Reshaping a minibinder for Immunity protein 30

A tryptophan flanked by a tyrosine and charged side chains marks the site considered here on Immunity protein 30 from Dysgonomonas macrotermitis. All structures and binding effects are model predictions, and experiments might show otherwise.

Target sequence: MTIEELINEYKQMTYVCSLIDYADMETVEQNNQAVNRMYEIIELIRNRKEKDEILEFSKLLDIEENRTDIWVAVQILEMLEVDNDTEEKALRIIKKDAETSTGMKYWLEDYSRKKDL

Starting binder, with 69 residues in three helices: DPIDELLDKLEALLEEVKTGDKEEVKEKLDKLIKKSDKIKKILSTQADPYRAAYKAIDELIKQIEEELS

Modelled complex:
Amino acid sequence: MTIEELINEYKQMTYVCSLIDYADMETVEQNNQAVNRMYEIIELIRNRKEKDEILEFSKLLDIEENRTDIWVAVQILEMLEVDNDTEEKALRIIKKDAETSTGMKYWLEDYSRKKDL
Amino acid sequence: DPIDELLDKLEALLEEVKTGDKEEVKEKLDKLIKKSDKIKKILSTQADPYRAAYKAIDELIKQIEEELS
């Protein structure tokens, strides 16, 4: 699959996640499958080790639709080696989300602790 | 978001245990532990923020239990 095809599939998966209704187990199962696929896509990009593909994928940080920027920000910092500018942009997105998400607040604290080494 | 709600309740309970009725806190904690087990059962655990959130949930529960002992 081309990097463009992987990016398009990733965006489709964030749309599937956006449909979650916790009272509807079918949508929860679809969310879980979509999250698994998003991590598969990230792992494919990581294993190909192409710097230009990582930069192209990281442009999804500009896509606010379906919280795509937040999904990408977390996953690239967990799974990929990114340059300092990309890391800083991802952290800005996460820091903003942490203002209203306690889960993201704890993620950010854990990430910061690891970097202080 | 049910994970953020659970975390908010655990943080509030951690503050309550410092001055509150320990039996009442213990009952509230038991309910939140059951809710945590249900959420972990139905949601994917492979993804952050889910994984980071689950670590935070477990650490908050441990801190409340230490205050109860």

Each mutant is built from, and compared with, the current lead, initially the starting binder. Replaced residues always belong to the binder.

The first mutant puts serine in place of Asp48 and valine in place of Ala52, both in helix 3. Asp48 hydrogen-bonds through its backbone to target Tyr39 and lies against target Glu78, while Ala52 touches target Trp107. The calculation favors the pair, which becomes the current lead. Ser48 hydrogen-bonds to Glu78 and Trp107, and Val52 spans target Tyr106, Trp107 and Asp110, although binder Lys55 loses its salt bridge to Asp110. Relief of acid-to-acid repulsion and fuller packing may both contribute.

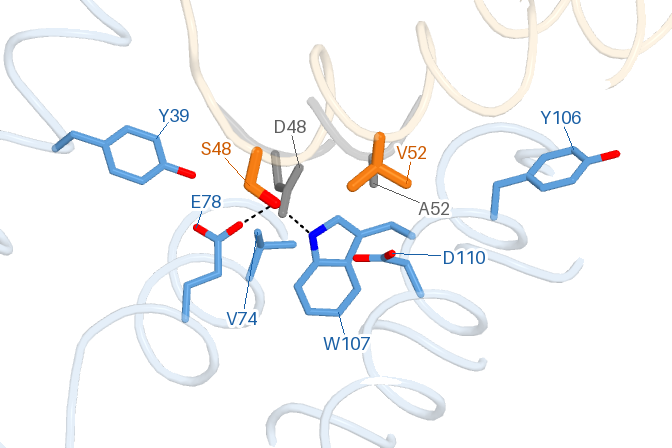
Serine in place of Asp48 and valine in place of Ala52 (old gray, new orange), with target Glu78, Tyr106 and Trp107 in blue. Here and below, any dashes link polar atoms that lie close in one sampled model; a bond that most other predictions lack is treated as absent in the text.

Next come alanine in place of Glu11 and serine in place of Pro49. In helix 1, Glu11 forms a salt bridge with target Lys105 and a hydrogen bond with target Tyr106; in helix 3, Pro49 rests on target Val74 and Trp107. This mutant is strongly disfavored. Ala11 keeps no steady contact and Ser49 only grazes Trp107, so either loss could be responsible.

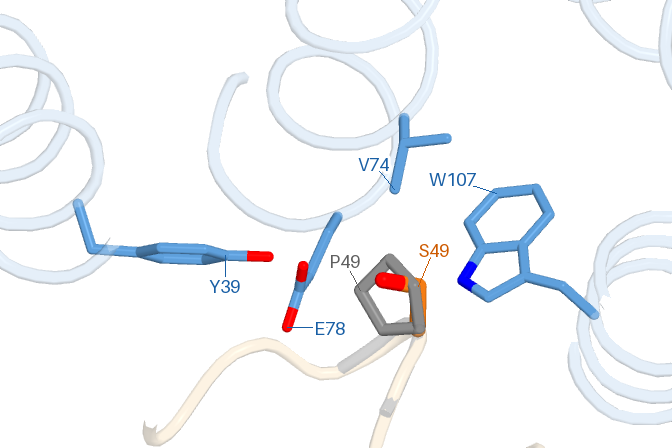
Serine in place of Pro49, near target Val74 and Trp107.

Phenylalanine in place of Asp1, which brushes target Tyr22, accompanies aspartate in place of Glu11, the partner of target Lys105. Together they are expected to reduce affinity. Phe1 finds no lasting contact, and Asp11 keeps the hydrogen bond to target Tyr106 but seems too short for the salt bridge.

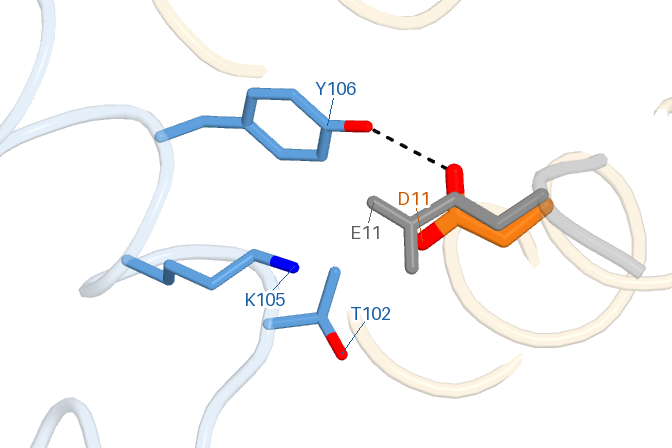
Aspartate in place of Glu11, near target Lys105 and Tyr106.

Aspartate in place of Glu11 returns with tyrosine in place of Leu43, a loop residue lying on target Tyr22. The calculation strongly disfavors this combination. Tyr43 adds target Val28, but the Lys105 bridge is again absent, and binder Ser48 loses its bond to target Trp107. The polar losses may outweigh the extra packing.

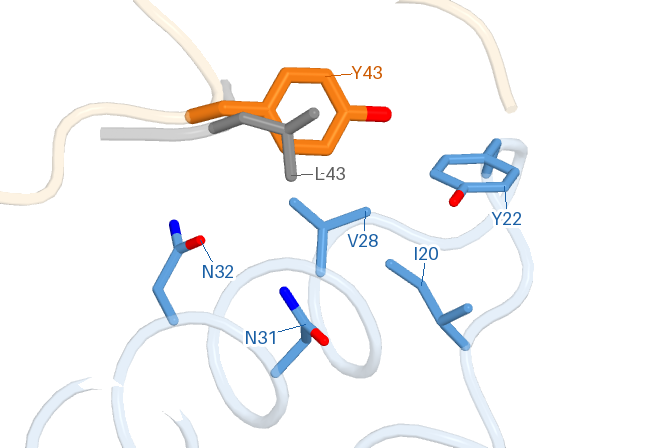
Tyrosine in place of Leu43, near target Tyr22 and Val28.

Consider alanine in place of Asp4, a helix 1 residue that hydrogen-bonds to target Ser101 and the backbone of target Gly103. A large reduction in affinity is expected. Ala4 has no steady contact, suggesting that the aspartate anchors this end of the helix.

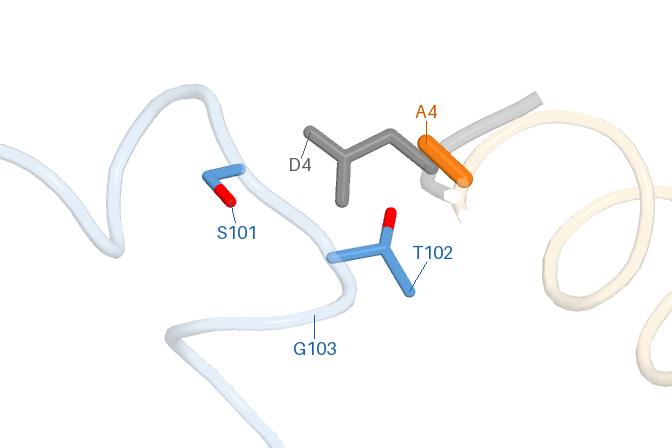
Alanine in place of Asp4, near target Ser101 and Gly103.

Another mutant combines glutamate in place of Asp1, arginine in place of Glu11, glycine in place of Ser44 and tyrosine in place of Ser48. On the target, Asp1 and Ser44 graze Tyr22 and Asn32 respectively, Glu11 holds Lys105 and Tyr106, and Ser48 links Glu78 and Trp107. The set is heavily disfavored. Arg11 retains Tyr106 but cannot pair with a lysine, and Tyr48 trades its hydrogen bonds for packing on target Tyr39. Both are plausible costs.

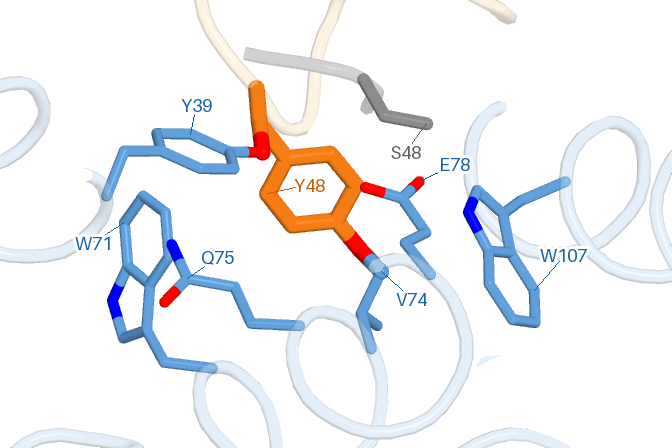
Tyrosine in place of Ser48, near target Tyr39, Glu78 and Trp107.

Methionine in place of Pro49 changes the residue touching target Val74 and Trp107. It is expected to enhance affinity and joins the current lead. Met49 nestles against target Trp71, Val74 and Met104, and binder Ser48 gains a backbone hydrogen bond to target Tyr39. The longer, flexible side chain probably fills this hydrophobic patch better.

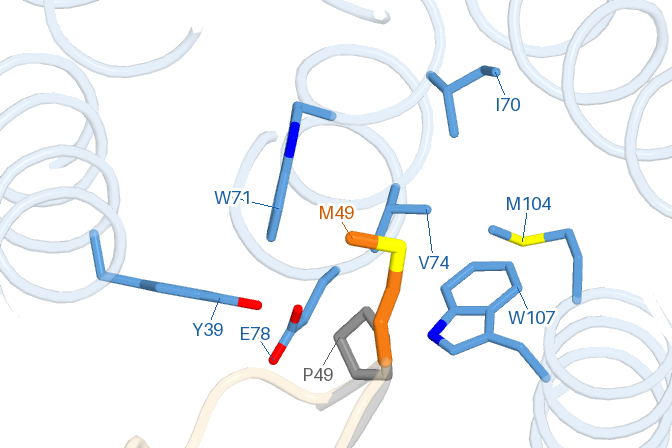
Methionine in place of Pro49, near target Trp71, Val74 and Met104.

Asparagine in place of Asp8 alters a helix 1 residue hydrogen-bonded to target Thr102. The calculation is essentially indifferent, and Asp8 stays. The amide makes the same bond, so the charge seems dispensable.

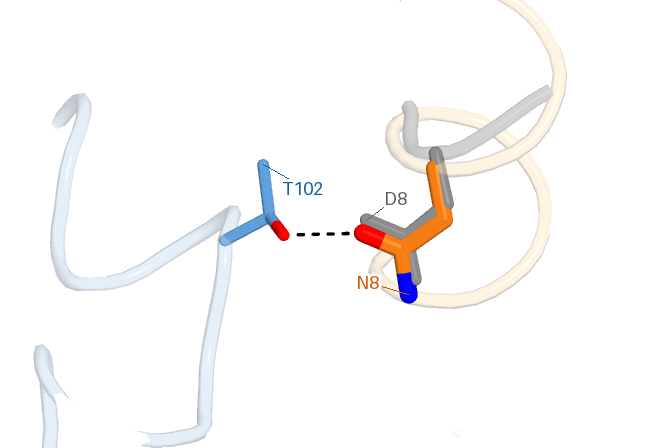
Asparagine in place of Asp8, beside target Thr102.

In the loop, serine goes in place of Ala47, which sits against target Tyr39. Predicted affinity is about the same, and the current lead stands. Ser47 skims target Val35, Tyr39 and Trp71, its hydroxyl apparently adding little.

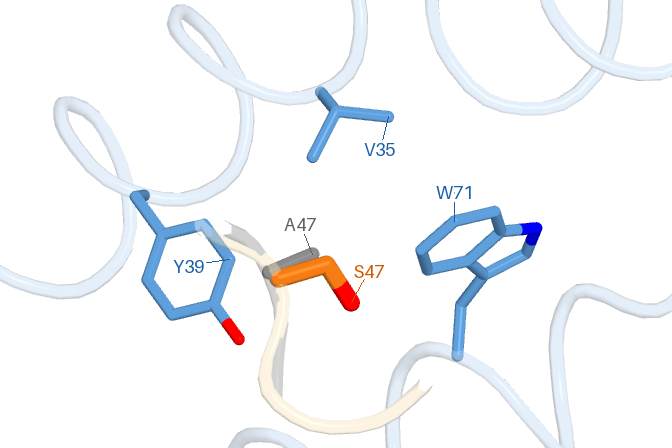
Serine in place of Ala47, near target Val35, Tyr39 and Trp71.

Now take phenylalanine in place of Glu11, tryptophan in place of Leu43, asparagine in place of Thr45 and lysine in place of Val52. On the target, Glu11 engages Lys105 and Tyr106, Leu43 meets Tyr22, Thr45 contacts Asn32, Val35 and Asn36, and Val52 touches Trp107 and Asp110. The mutant is strongly disfavored. It cannot be placed reliably on the target, so contacts cannot explain the result.

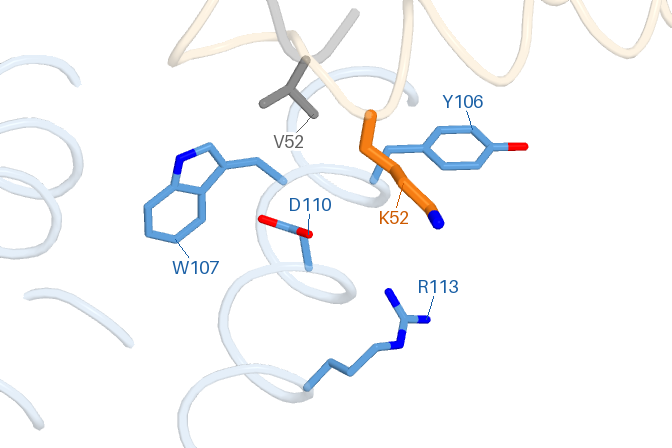
Lysine in place of Val52, near target Trp107 and Asp110.

The next mutant carries arginine in place of Lys38, asparagine in place of Ser44, lysine in place of Gln46 and phenylalanine in place of Asp58. Ser44 and Gln46 lightly touch target Asn32 and Asn36 respectively; the others lack steady contacts. Favored by the calculation, all four enter the current lead. Arg38, in helix 2, hydrogen-bonds to the backbone of target Tyr22, while the other three make little or no contact. Binder Ile39, Ala47 and Lys55 also pick up target Tyr22, Trp71 and Asp110 respectively. Arginine's reach may help, but its effect is not isolated.

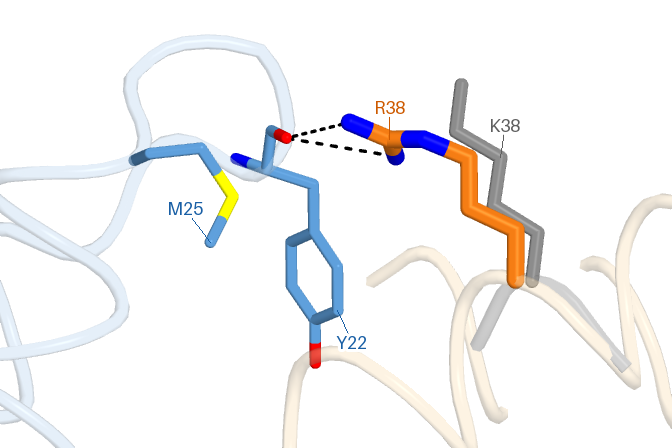
Arginine in place of Lys38, near target Tyr22 and Met25.

Glycine in place of Pro2 comes with phenylalanine in place of Leu43, serine in place of Asn44 and leucine in place of Ser48. Pro2 and Leu43 lie on target Tyr22, Asn44 brushes target Asn32, and Ser48 bonds to target Tyr39, Glu78 and Trp107. Affinity is expected to fall sharply. Phe43 adds target Ile20 and Val28, but Leu48 merely rests on Glu78, and binder Arg38 loses its bond. A nonpolar group against an acid may be part of the cost.

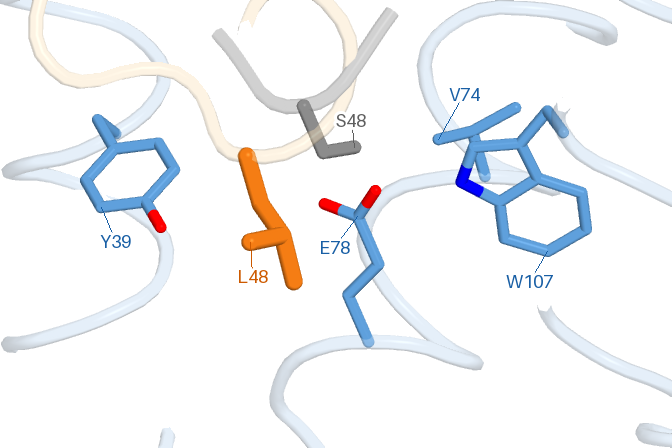
Leucine in place of Ser48, near target Glu78 and Trp107.

Alanine in place of Ser48, alone, changes that same partner of target Tyr39, Glu78 and Trp107. The calculation disfavors it. Only the backbone bond to Tyr39 survives, implying that the hydroxyl itself matters beyond small size.

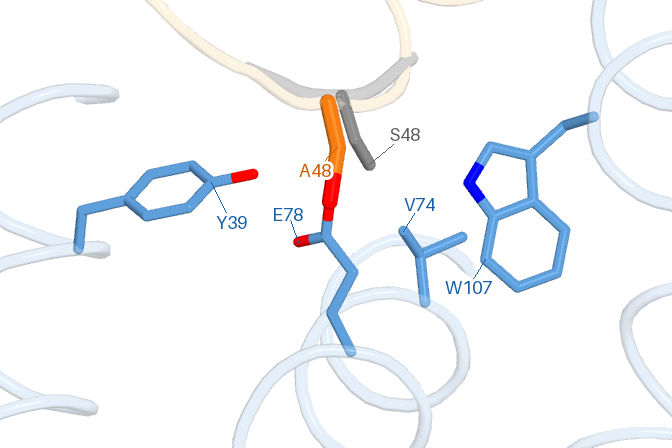
Alanine in place of Ser48, near target Tyr39, Glu78 and Trp107.

Asparagine in place of Asp4, the partner of target Ser101 and Gly103, is paired with phenylalanine in place of Leu43, the neighbor of target Tyr22. Reduced affinity is expected. Asn4 keeps its hydrogen bonds and Phe43 adds target Ile20 and Val28, yet binder Arg38 and Ile39 let go of Tyr22. The ring may disturb its neighbors, or the lost charge may matter.

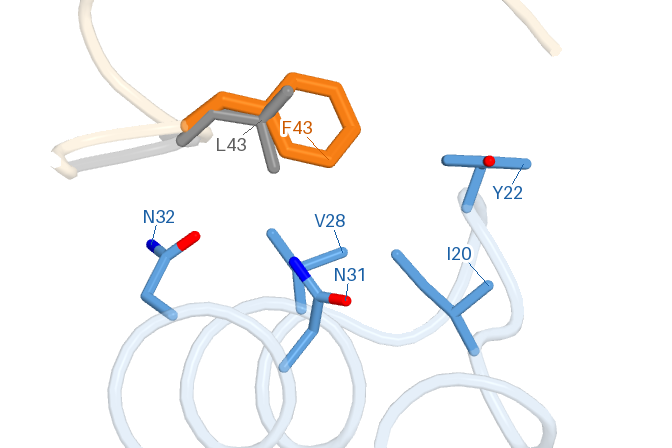
Phenylalanine in place of Leu43, near target Ile20, Tyr22 and Val28.

Phenylalanine in place of Leu7, which lies on target Thr102 and Tyr106, is combined with alanine in place of Leu43, beside target Tyr22. The calculation disfavors this by a wide margin. Phe7 adds target Gly103, but Ala43 loses contact, and binder Ile42 releases target Met25, Val28 and Asn32, with binder Lys41 partly taking over. The end of helix 2 may have shifted, through either replacement.

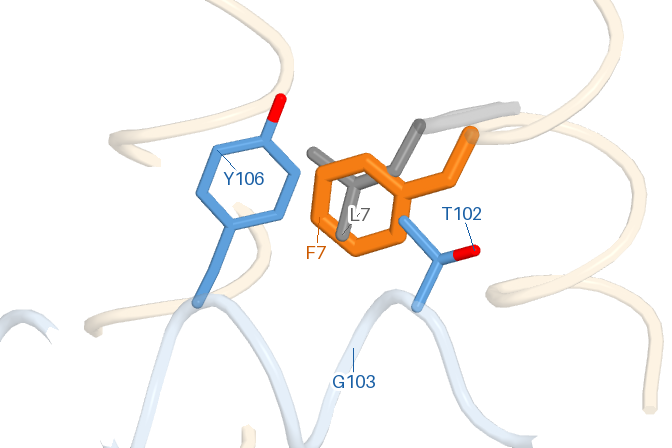
Phenylalanine in place of Leu7, near target Thr102, Gly103 and Tyr106.

Isoleucine goes in place of both Ala47, which touches target Tyr39 and Trp71, and Val52, which touches target Tyr106, Trp107 and Asp110. The mutant is disfavored. Ile52 keeps the same partners, whereas Ile47 exchanges the aromatics for target Val35, and binder Thr45 loses its packing. Crowding in the loop is a possible cause.

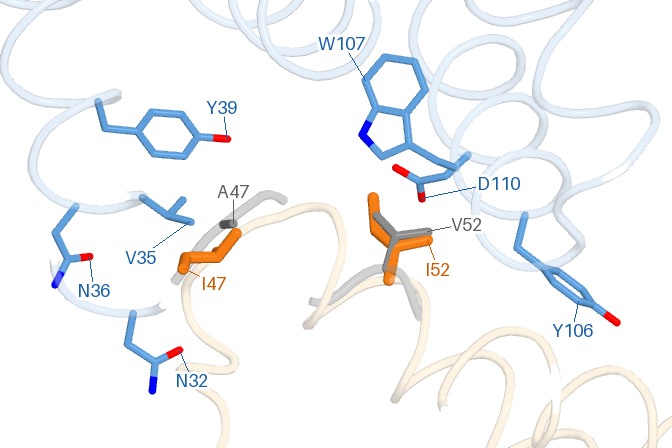
Isoleucine in place of Ala47 and Val52, near target Val35, Tyr39, Tyr106 and Trp107.

The best design overall carries Arg38, Asn44, Lys46, Ser48, Met49, Val52 and Phe58, and the calculation strongly favors it over the start.

Final sequence: DPIDELLDKLEALLEEVKTGDKEEVKEKLDKLIKKSDRIKKILNTKASMYRVAYKAIFELIKQIEEELS

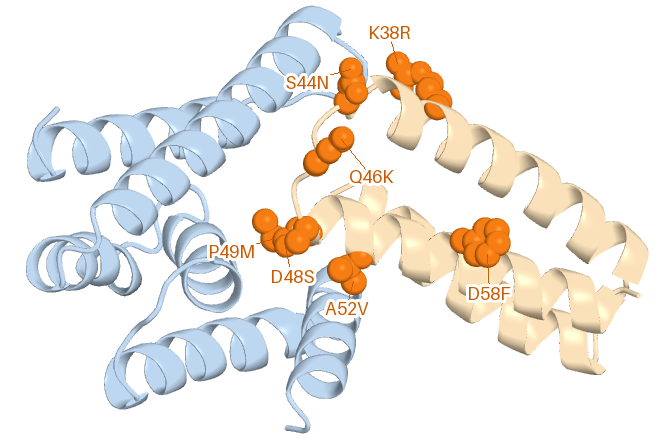
The final complex, with the target pale blue, the binder pale orange and changed side chains as orange spheres.

For this target, the predictions most clearly favor three binder features: aspartate at 4 to hydrogen-bond with target Ser101 and Gly103, a small hydroxyl at 48 for target Glu78 and Trp107, and a flexible hydrophobic side chain at 49 for target Trp71, Val74 and Met104. Combined replacements lend less certain support to glutamate at 11 for target Lys105, arginine at 38 and leucine at 43 around target Tyr22, and valine at 52 against target Tyr106 and Trp107. Position 8 tolerates an amide, and position 47 accepts alanine or serine. The predictions argue against removing the polar groups at 4 and 48 and, more tentatively, against shortening Glu11 or changing its charge, resizing Leu43, adding bulk at 47 or 48, or setting an acid beside target Glu78.